Interviewer: The target is the binding subunit of a subtilase family AB5 toxin from Escherichia: MKVWSALFLFMLVFTSPAKAEWTGDKTEGMYSEVMINKIHTGQFNSSPYFCLEAEQSEDKTIKACLLRNDSKWHPSFDTLYLQTMYFYTTGERIRLYYEPNVWSNEDFKKSLTSNALVGYSTCKEEACFGPRREKDK

The starting design is a 93-residue minibinder: SDSPEEIEEVMRKIRPLVDKLAEIYDETPKSDKEKKREAKILKNGLQTVVGRLEAGAISKAEAKQLIARMVETFRERGADELADQIQALLDSL

Predicted structure:
């Protein structure tokens, strides 16, 4: 009886419900109404990466990169690259989501950025579709 | 699907506008930052379309969709002169 009760409580501790949450939700920021004006692709430790620079019309810029061999962001690498190339091509204003302080290699940070590209939203007449973040400036 | 001749014709029609945009950029005073930036962004976008067409990465139909989206983008931004030029290009394709 007591042994089975302890085992049951043990099972409850290990069977926590799955939580749905945005990746990086409390550290993630965003820039609305930016245009991608620069792109860069390369290899880091023999693995693909890409970077972008985007700017608001007020001379505020953001750089973000995505490394293929990062387990947190790896599933979205190809999709985000295609979206980056598309928005770079069209020149349209979009919302860019990023997570700061992700890329920790000093030479990479100094040459490029520590920001990870997280995602995009399309914008029309200053209305962007997507969640807002605390670091919305 | 697109023949090599069709792809070459599309690229041939795009390139003069790329050249014109480079000229607009060079002739625009540094103090007119908005106009220089718009010309550069559009030039880069059209060069990307040409490069992807040349590499076989997009079709003629996909190139036309991108160019149509560029018209809309520049129109919404109030860059009507550039949007008119992009529209004239699109109409020629």
């Amino acid at each position: 009886m007591k042994v089975w009760s302890a085992l049951f409580l043990f099972m409850l501790v290990f069977t926590s419900p799955a939580k749905a949450e945005w990746t990086g939700d409390k550290t993630e920021g965003m820039y609305s109404e930016v245009m991608i004006n620069k792109i860069h692709t390369g290899q880091f430790n023999s693995s693909p990466y890409f970077c972008l620079e985007a700017e608001q019309s007020e001379d505020k810029t953001i750089k973000a990169c995505l490394l293929r061999n990062d387990s947190k962001w790896h599933p979205s690498f190809d999709t985000l690259y295609l979206q980056t190339m598309y928005f770079y091509t069209t020149g349209e204003r979009i919302r860019l989501y990023y997570e700061p302080n992700v890329w920790s290699n000093e030479d990479f940070k100094k040459s490029l950025t520590s920001n990870a590209l997280v995602g995009y939203s399309t914008c029309k007449e200053e209305a962007c579709f997507g969640p807002r973040r605390e670091k919305d400036k | 699907s697109d023949s090599p001749e069709e792809i070459e014709e599309v690229m041939r029609k795009i390139r003069p506008l790329v050249d014109k945009l480079a000229e607009i950029y060079d002739e625009t005073p540094k103090s007119d930052k908005e106009k220089k930036r718009e010309a550069k962004i559009l030039k880069n976008g059209l060069q990307t379309v040409v490069g992807r067409l040349e590499a076989g990465a997009i079709s003629k139909a996909e190139a036309k969709q991108l160019i149509a989206r560029m018209v809309e983008t520049f129109r919404e931004r109030g860059a009507d002169e550039l949007a008119d030029q992009i529209q004239a290009l699109l109409d020629s394709l």

How does it sit?

Designer: Two helices face the target. From binder helix 2, R37 and I41 lie against M35 on a target strand, while N44 and T48 meet Y88 and T89 on a target helix. Binder helix 3, from L66 to R77, follows that target helix into the loop holding G91 and E92. All structures and effects described here are computed, and none has been confirmed by experiment.

Interviewer: What does R37N, in helix 2, do?

Designer: It is predicted to impair binding. The arginine rests against target M35 and forms a salt bridge with target E55. Asparagine is shorter and uncharged, so it cannot supply that bridge, which may be why the binder is no longer reliably placed.

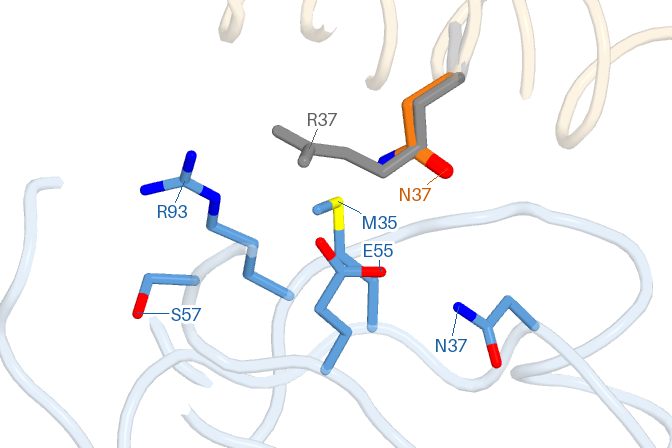
Binder mutation R37N is shown with the old side chain gray, the new one orange, and target M35, N37, E55, S57 and R93 blue. Only one of the repeated predictions is pictured each time, with dashes for its possible hydrogen bonds; a bond that most other predictions lack is treated as absent in the text.

Interviewer: And K33R, a turn earlier?

Designer: The calculation disfavors it. The lysine has no steady target contact, and the arginine design has an uncertain placement, so the contacts offer no explanation.

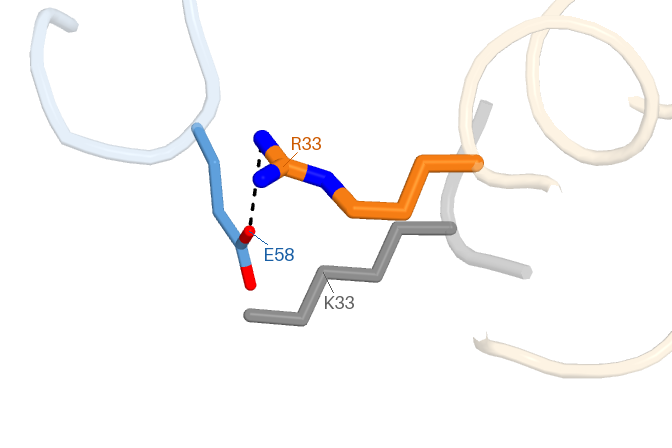
Binder mutation K33R is shown with target E58.

Interviewer: What about I41S, also in helix 2?

Designer: It is predicted to be neutral. Isoleucine leans on target M35, whereas the small serine only grazes target M35 and G91, suggesting that isoleucine contributes little. The starting design remains the reference, meaning the best design so far.

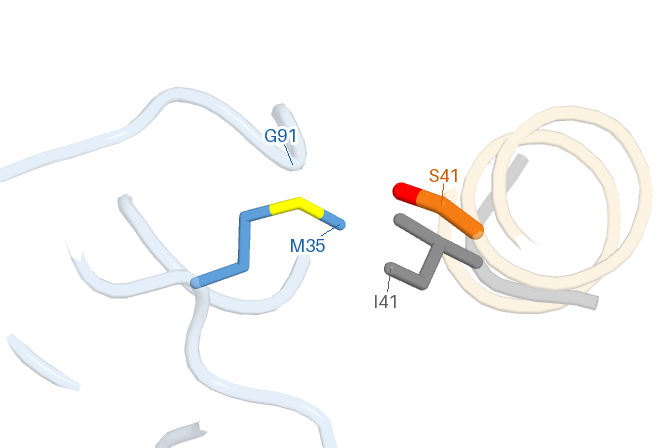
Binder mutation I41S is shown with target M35 and G91.

Interviewer: And I41F?

Designer: Predicted affinity increases greatly. Phenylalanine keeps the contact with target M35 and also reaches target I36, N37 and E55. Its broad, flat ring probably covers strand surface that isoleucine leaves open. This design becomes the reference, so F41 carries forward.

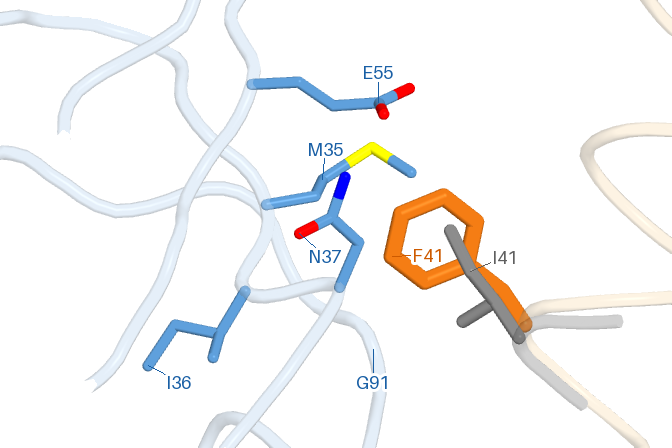
Binder mutation I41F is shown with target M35, I36, N37, E55 and G91.

Interviewer: In helix 3, what happens with T73P?

Designer: It is predicted to destabilize the complex severely. Threonine sits against target E92, but with proline no dependable arrangement emerges. Proline lacks the backbone hydrogen needed for helical hydrogen bonding and probably distorts the helix.

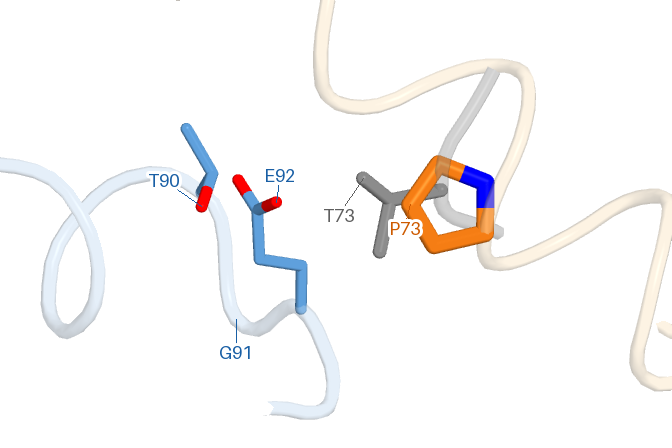
Binder mutation T73P is laid onto the earlier design's pose, with target T90, G91 and E92.

Interviewer: Back in helix 2, how does K33H fare?

Designer: Predicted affinity is essentially unchanged, and the mutation is not kept. In the current reference, K33 forms a salt bridge with target E58, which histidine simply touches. Meanwhile, binder K40 replaces R37 as the charged partner of target E55. These exchanges may roughly cancel.

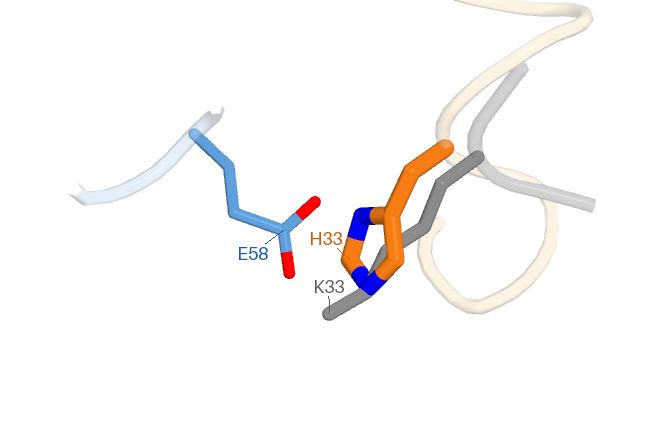
Binder mutation K33H is shown with target E58.

Interviewer: What about R69Y in helix 3?

Designer: It is strongly disfavored by the calculation. Arginine lies along target T90 and pairs with the negative charge of target E92. Tyrosine offers bulk without a positive charge, a plausible reason why this design finds no convincing position.

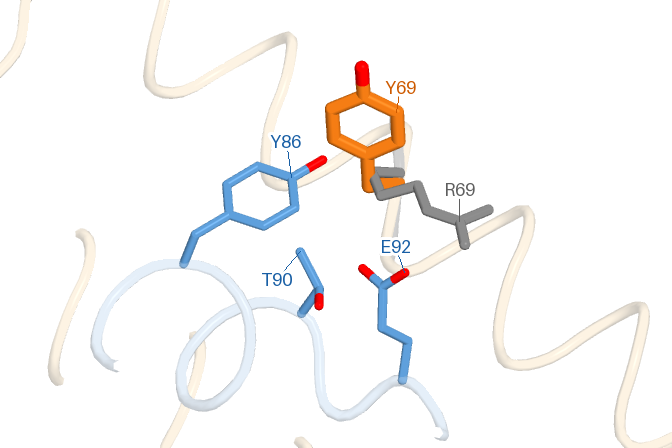
Binder mutation R69Y is laid onto the earlier design's pose, with target Y86, T90 and E92.

Interviewer: And R77K, farther along that helix?

Designer: Predicted affinity decreases sharply. Like arginine, lysine touches target M35 and hydrogen bonds to the backbone of target G91, and it even avoids the nearby positive charge of target R93. However, binder F41 loses target I36, and binder M70 loses target T90. The shorter side chain may shift how the whole binder sits.

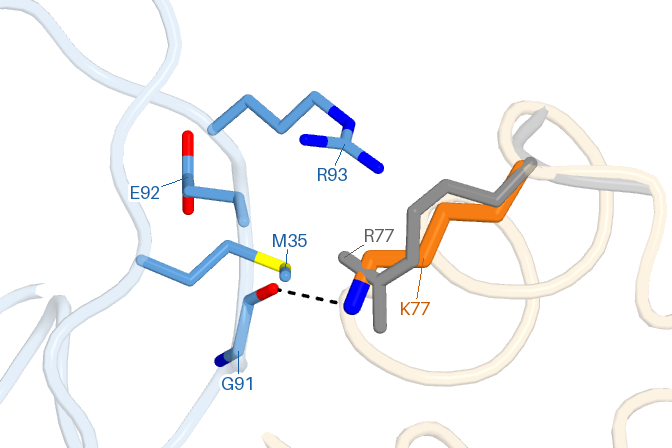
Binder mutation R77K is shown with target M35, G91, E92 and R93.

Interviewer: What does L66M, earlier in helix 3, do?

Designer: It is predicted to be highly deleterious. Leucine nestles against Y86 and T89 on the target helix, while methionine leaves the binder's position unresolved. Both are hydrophobic, so leucine's branched shape may matter.

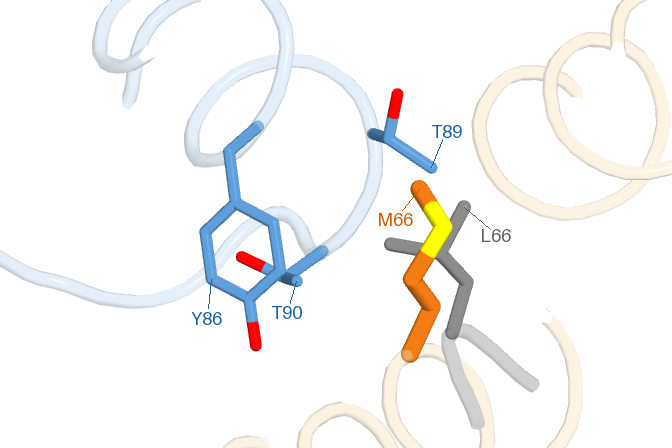
Binder mutation L66M is shown with target Y86, T89 and T90.

Interviewer: How about F41H?

Designer: It is predicted to impair binding greatly. Of phenylalanine's partners, histidine retains only target N37. Binder R37 also stops resting on target E55, and binder M70 on target T90. A smaller, more polar ring seems unable to cover this patch.

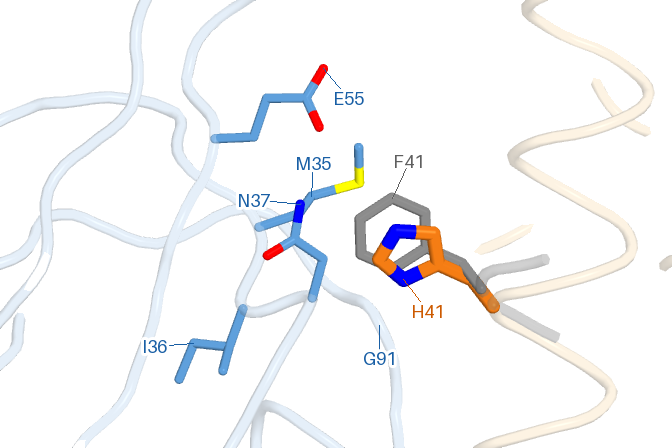
Binder mutation F41H is shown with target M35, I36, N37, E55 and G91.

Interviewer: And F41L?

Designer: The calculation heavily disfavors it. Leucine reaches target M35 and N37 but misses I36 and E55, and binder R37 again loses its packing against target E55. Hydrophobicity apparently needs the breadth of the ring here.

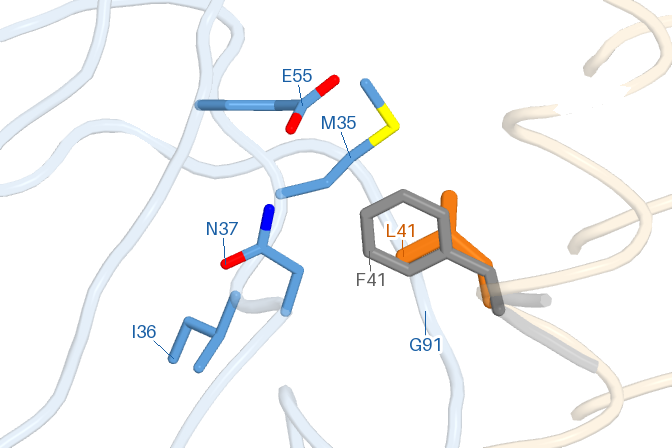
Binder mutation F41L is shown with target M35, I36, N37, E55 and G91.

Interviewer: What happens with M70H in helix 3?

Designer: A large destabilization of the complex is predicted. Methionine lies against target T90, whereas the histidine design cannot be placed with confidence. A rigid, polar ring may fit poorly where a flexible, nonpolar chain can adapt.

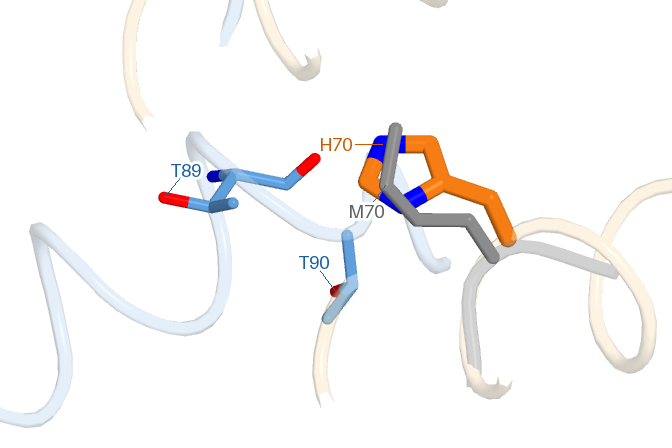
Binder mutation M70H is laid onto the earlier design's pose, with target T89 and T90.

Interviewer: And R37Y in helix 2?

Designer: Predicted affinity decreases steeply, and the binding geometry becomes uncertain. Tyrosine is much larger than asparagine, yet neither can reproduce arginine's salt bridge with target E55. That points to a need for charge as well as reach.

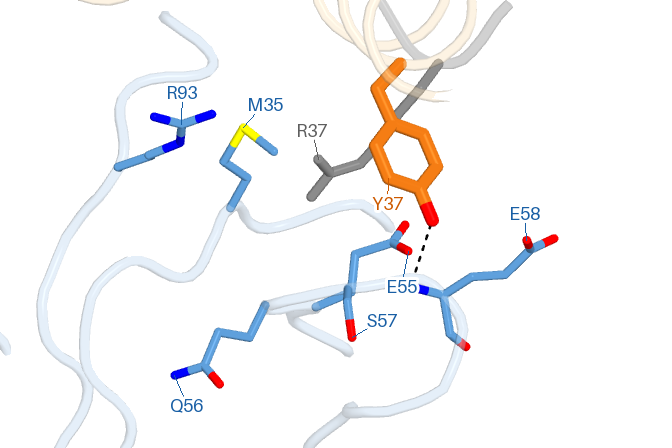
Binder mutation R37Y is shown with target M35, E55, Q56, S57, E58 and R93.

Interviewer: How does L66K fare?

Designer: It is predicted to destabilize the complex markedly. Leucine's contacts with target Y86 and T89 give way to an unreliable placement. Lysine is unbranched, like methionine, and adds a charge that may be costly to bury.

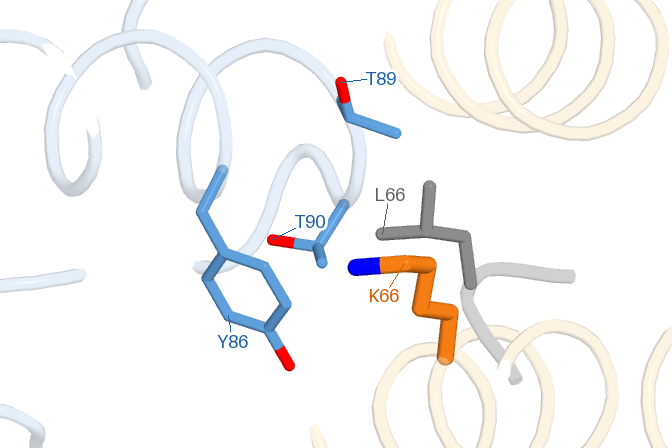
Binder mutation L66K is shown with target Y86, T89 and T90.

Interviewer: What about F74R in helix 3?

Designer: It is predicted to be beneficial. Phenylalanine only brushes target T90, while arginine hydrogen bonds to that residue's backbone, probably satisfying an available carbonyl. Binder K40 also gains a salt bridge with target E55, though binder R37 no longer packs there. R74 joins F41 in the reference.

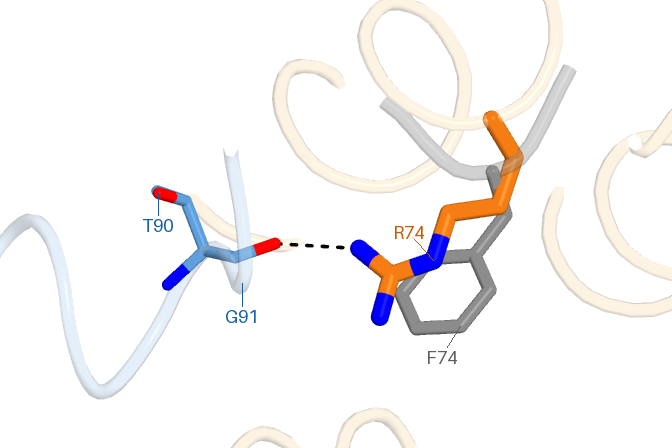
Binder mutation F74R is shown with target T90 and G91.

Interviewer: And N44Q in helix 2?

Designer: This mutation is predicted to improve binding. Glutamine preserves asparagine's contact with target Y88 and adds hydrogen bonds to the backbones of target I36 and Y88. One extra methylene seems to bring the amide within reach of both. Binder R37 also gains a hydrogen bond to the backbone of target E55, and binder T48 meets target Y88. The reference now includes Q44.

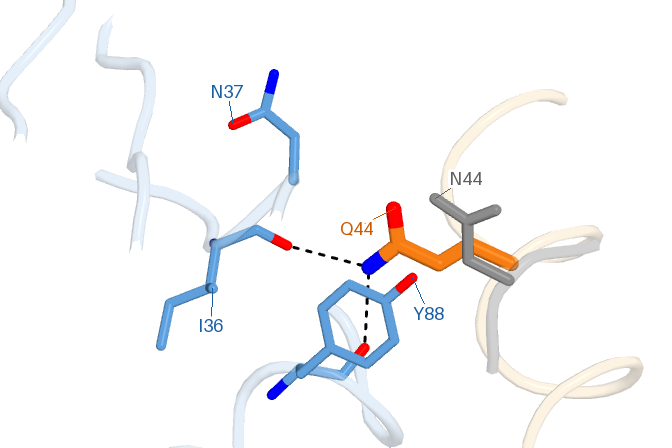
Binder mutation N44Q is shown with target I36, N37 and Y88.

Interviewer: What does L66P do?

Designer: It is predicted to be very deleterious, with no trustworthy bound arrangement. Proline probably both sacrifices leucine's fit against target Y86 and T89 and disturbs binder helix 3.

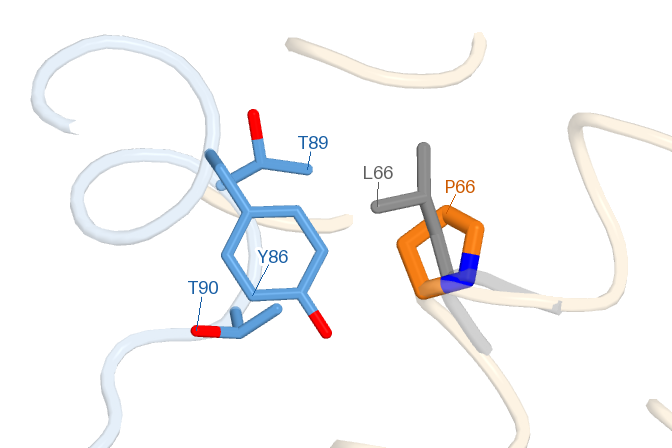
Binder mutation L66P is laid onto the earlier design's pose, with target Y86, T89 and T90.

Interviewer: And T73V?

Designer: The predicted effect is neutral, so the reference stands. Valine has much the same shape as threonine and still touches target E92, although binder M70 loses contact with target T90. The hydroxyl appears dispensable.

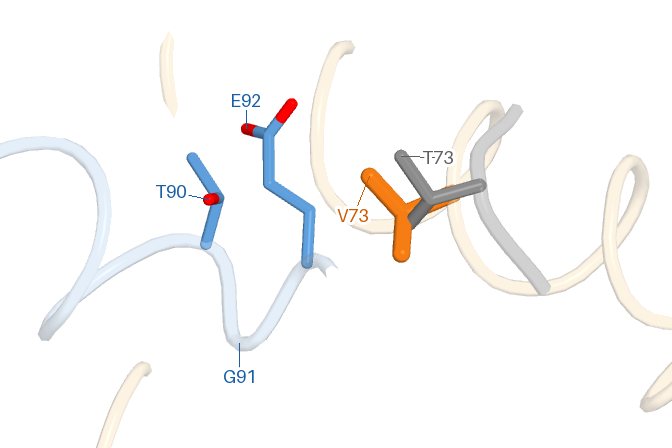
Binder mutation T73V is shown with target T90, G91 and E92.

Interviewer: Which design is best overall?

Designer: The one combining I41F, N44Q and F74R. Its interface is confidently modelled, and the calculation favors it far above the start. Its sequence is: SDSPEEIEEVMRKIRPLVDKLAEIYDETPKSDKEKKREAKFLKQGLQTVVGRLEAGAISKAEAKQLIARMVETRRERGADELADQIQALLDSL

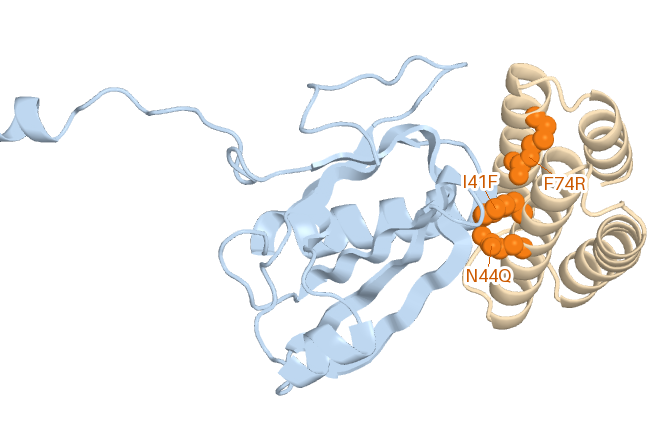
The whole final complex is shown with the target pale blue, the binder pale orange, and the side chains changed by I41F, N44Q and F74R as orange spheres.

Interviewer: So what does this target want from a binder?

Designer: On binder helix 2, the predictions favor a broad, nonpolar ring at 41 over target M35, I36, N37 and E55, and an amide at 44 long enough to reach the target backbone. Positive R37 and K40 pair with target E55, while T48 lies against target Y88 and T89.

On binder helix 3, they favor branched, hydrophobic L66 and flexible M70 against the target helix, R69 paired with target E92, and a small branched residue at 73. Arginines at 74 and 77 supply hydrogen bonds to the target backbone at T90 and G91.

They argue against prolines in helix 3, removing the charge at binder 37 or 69, shrinking F41, or putting lysine at 66 or histidine at 70. Even the conservative K33R, L66M and R77K are disfavored, so shape and reach appear to matter alongside chemical class.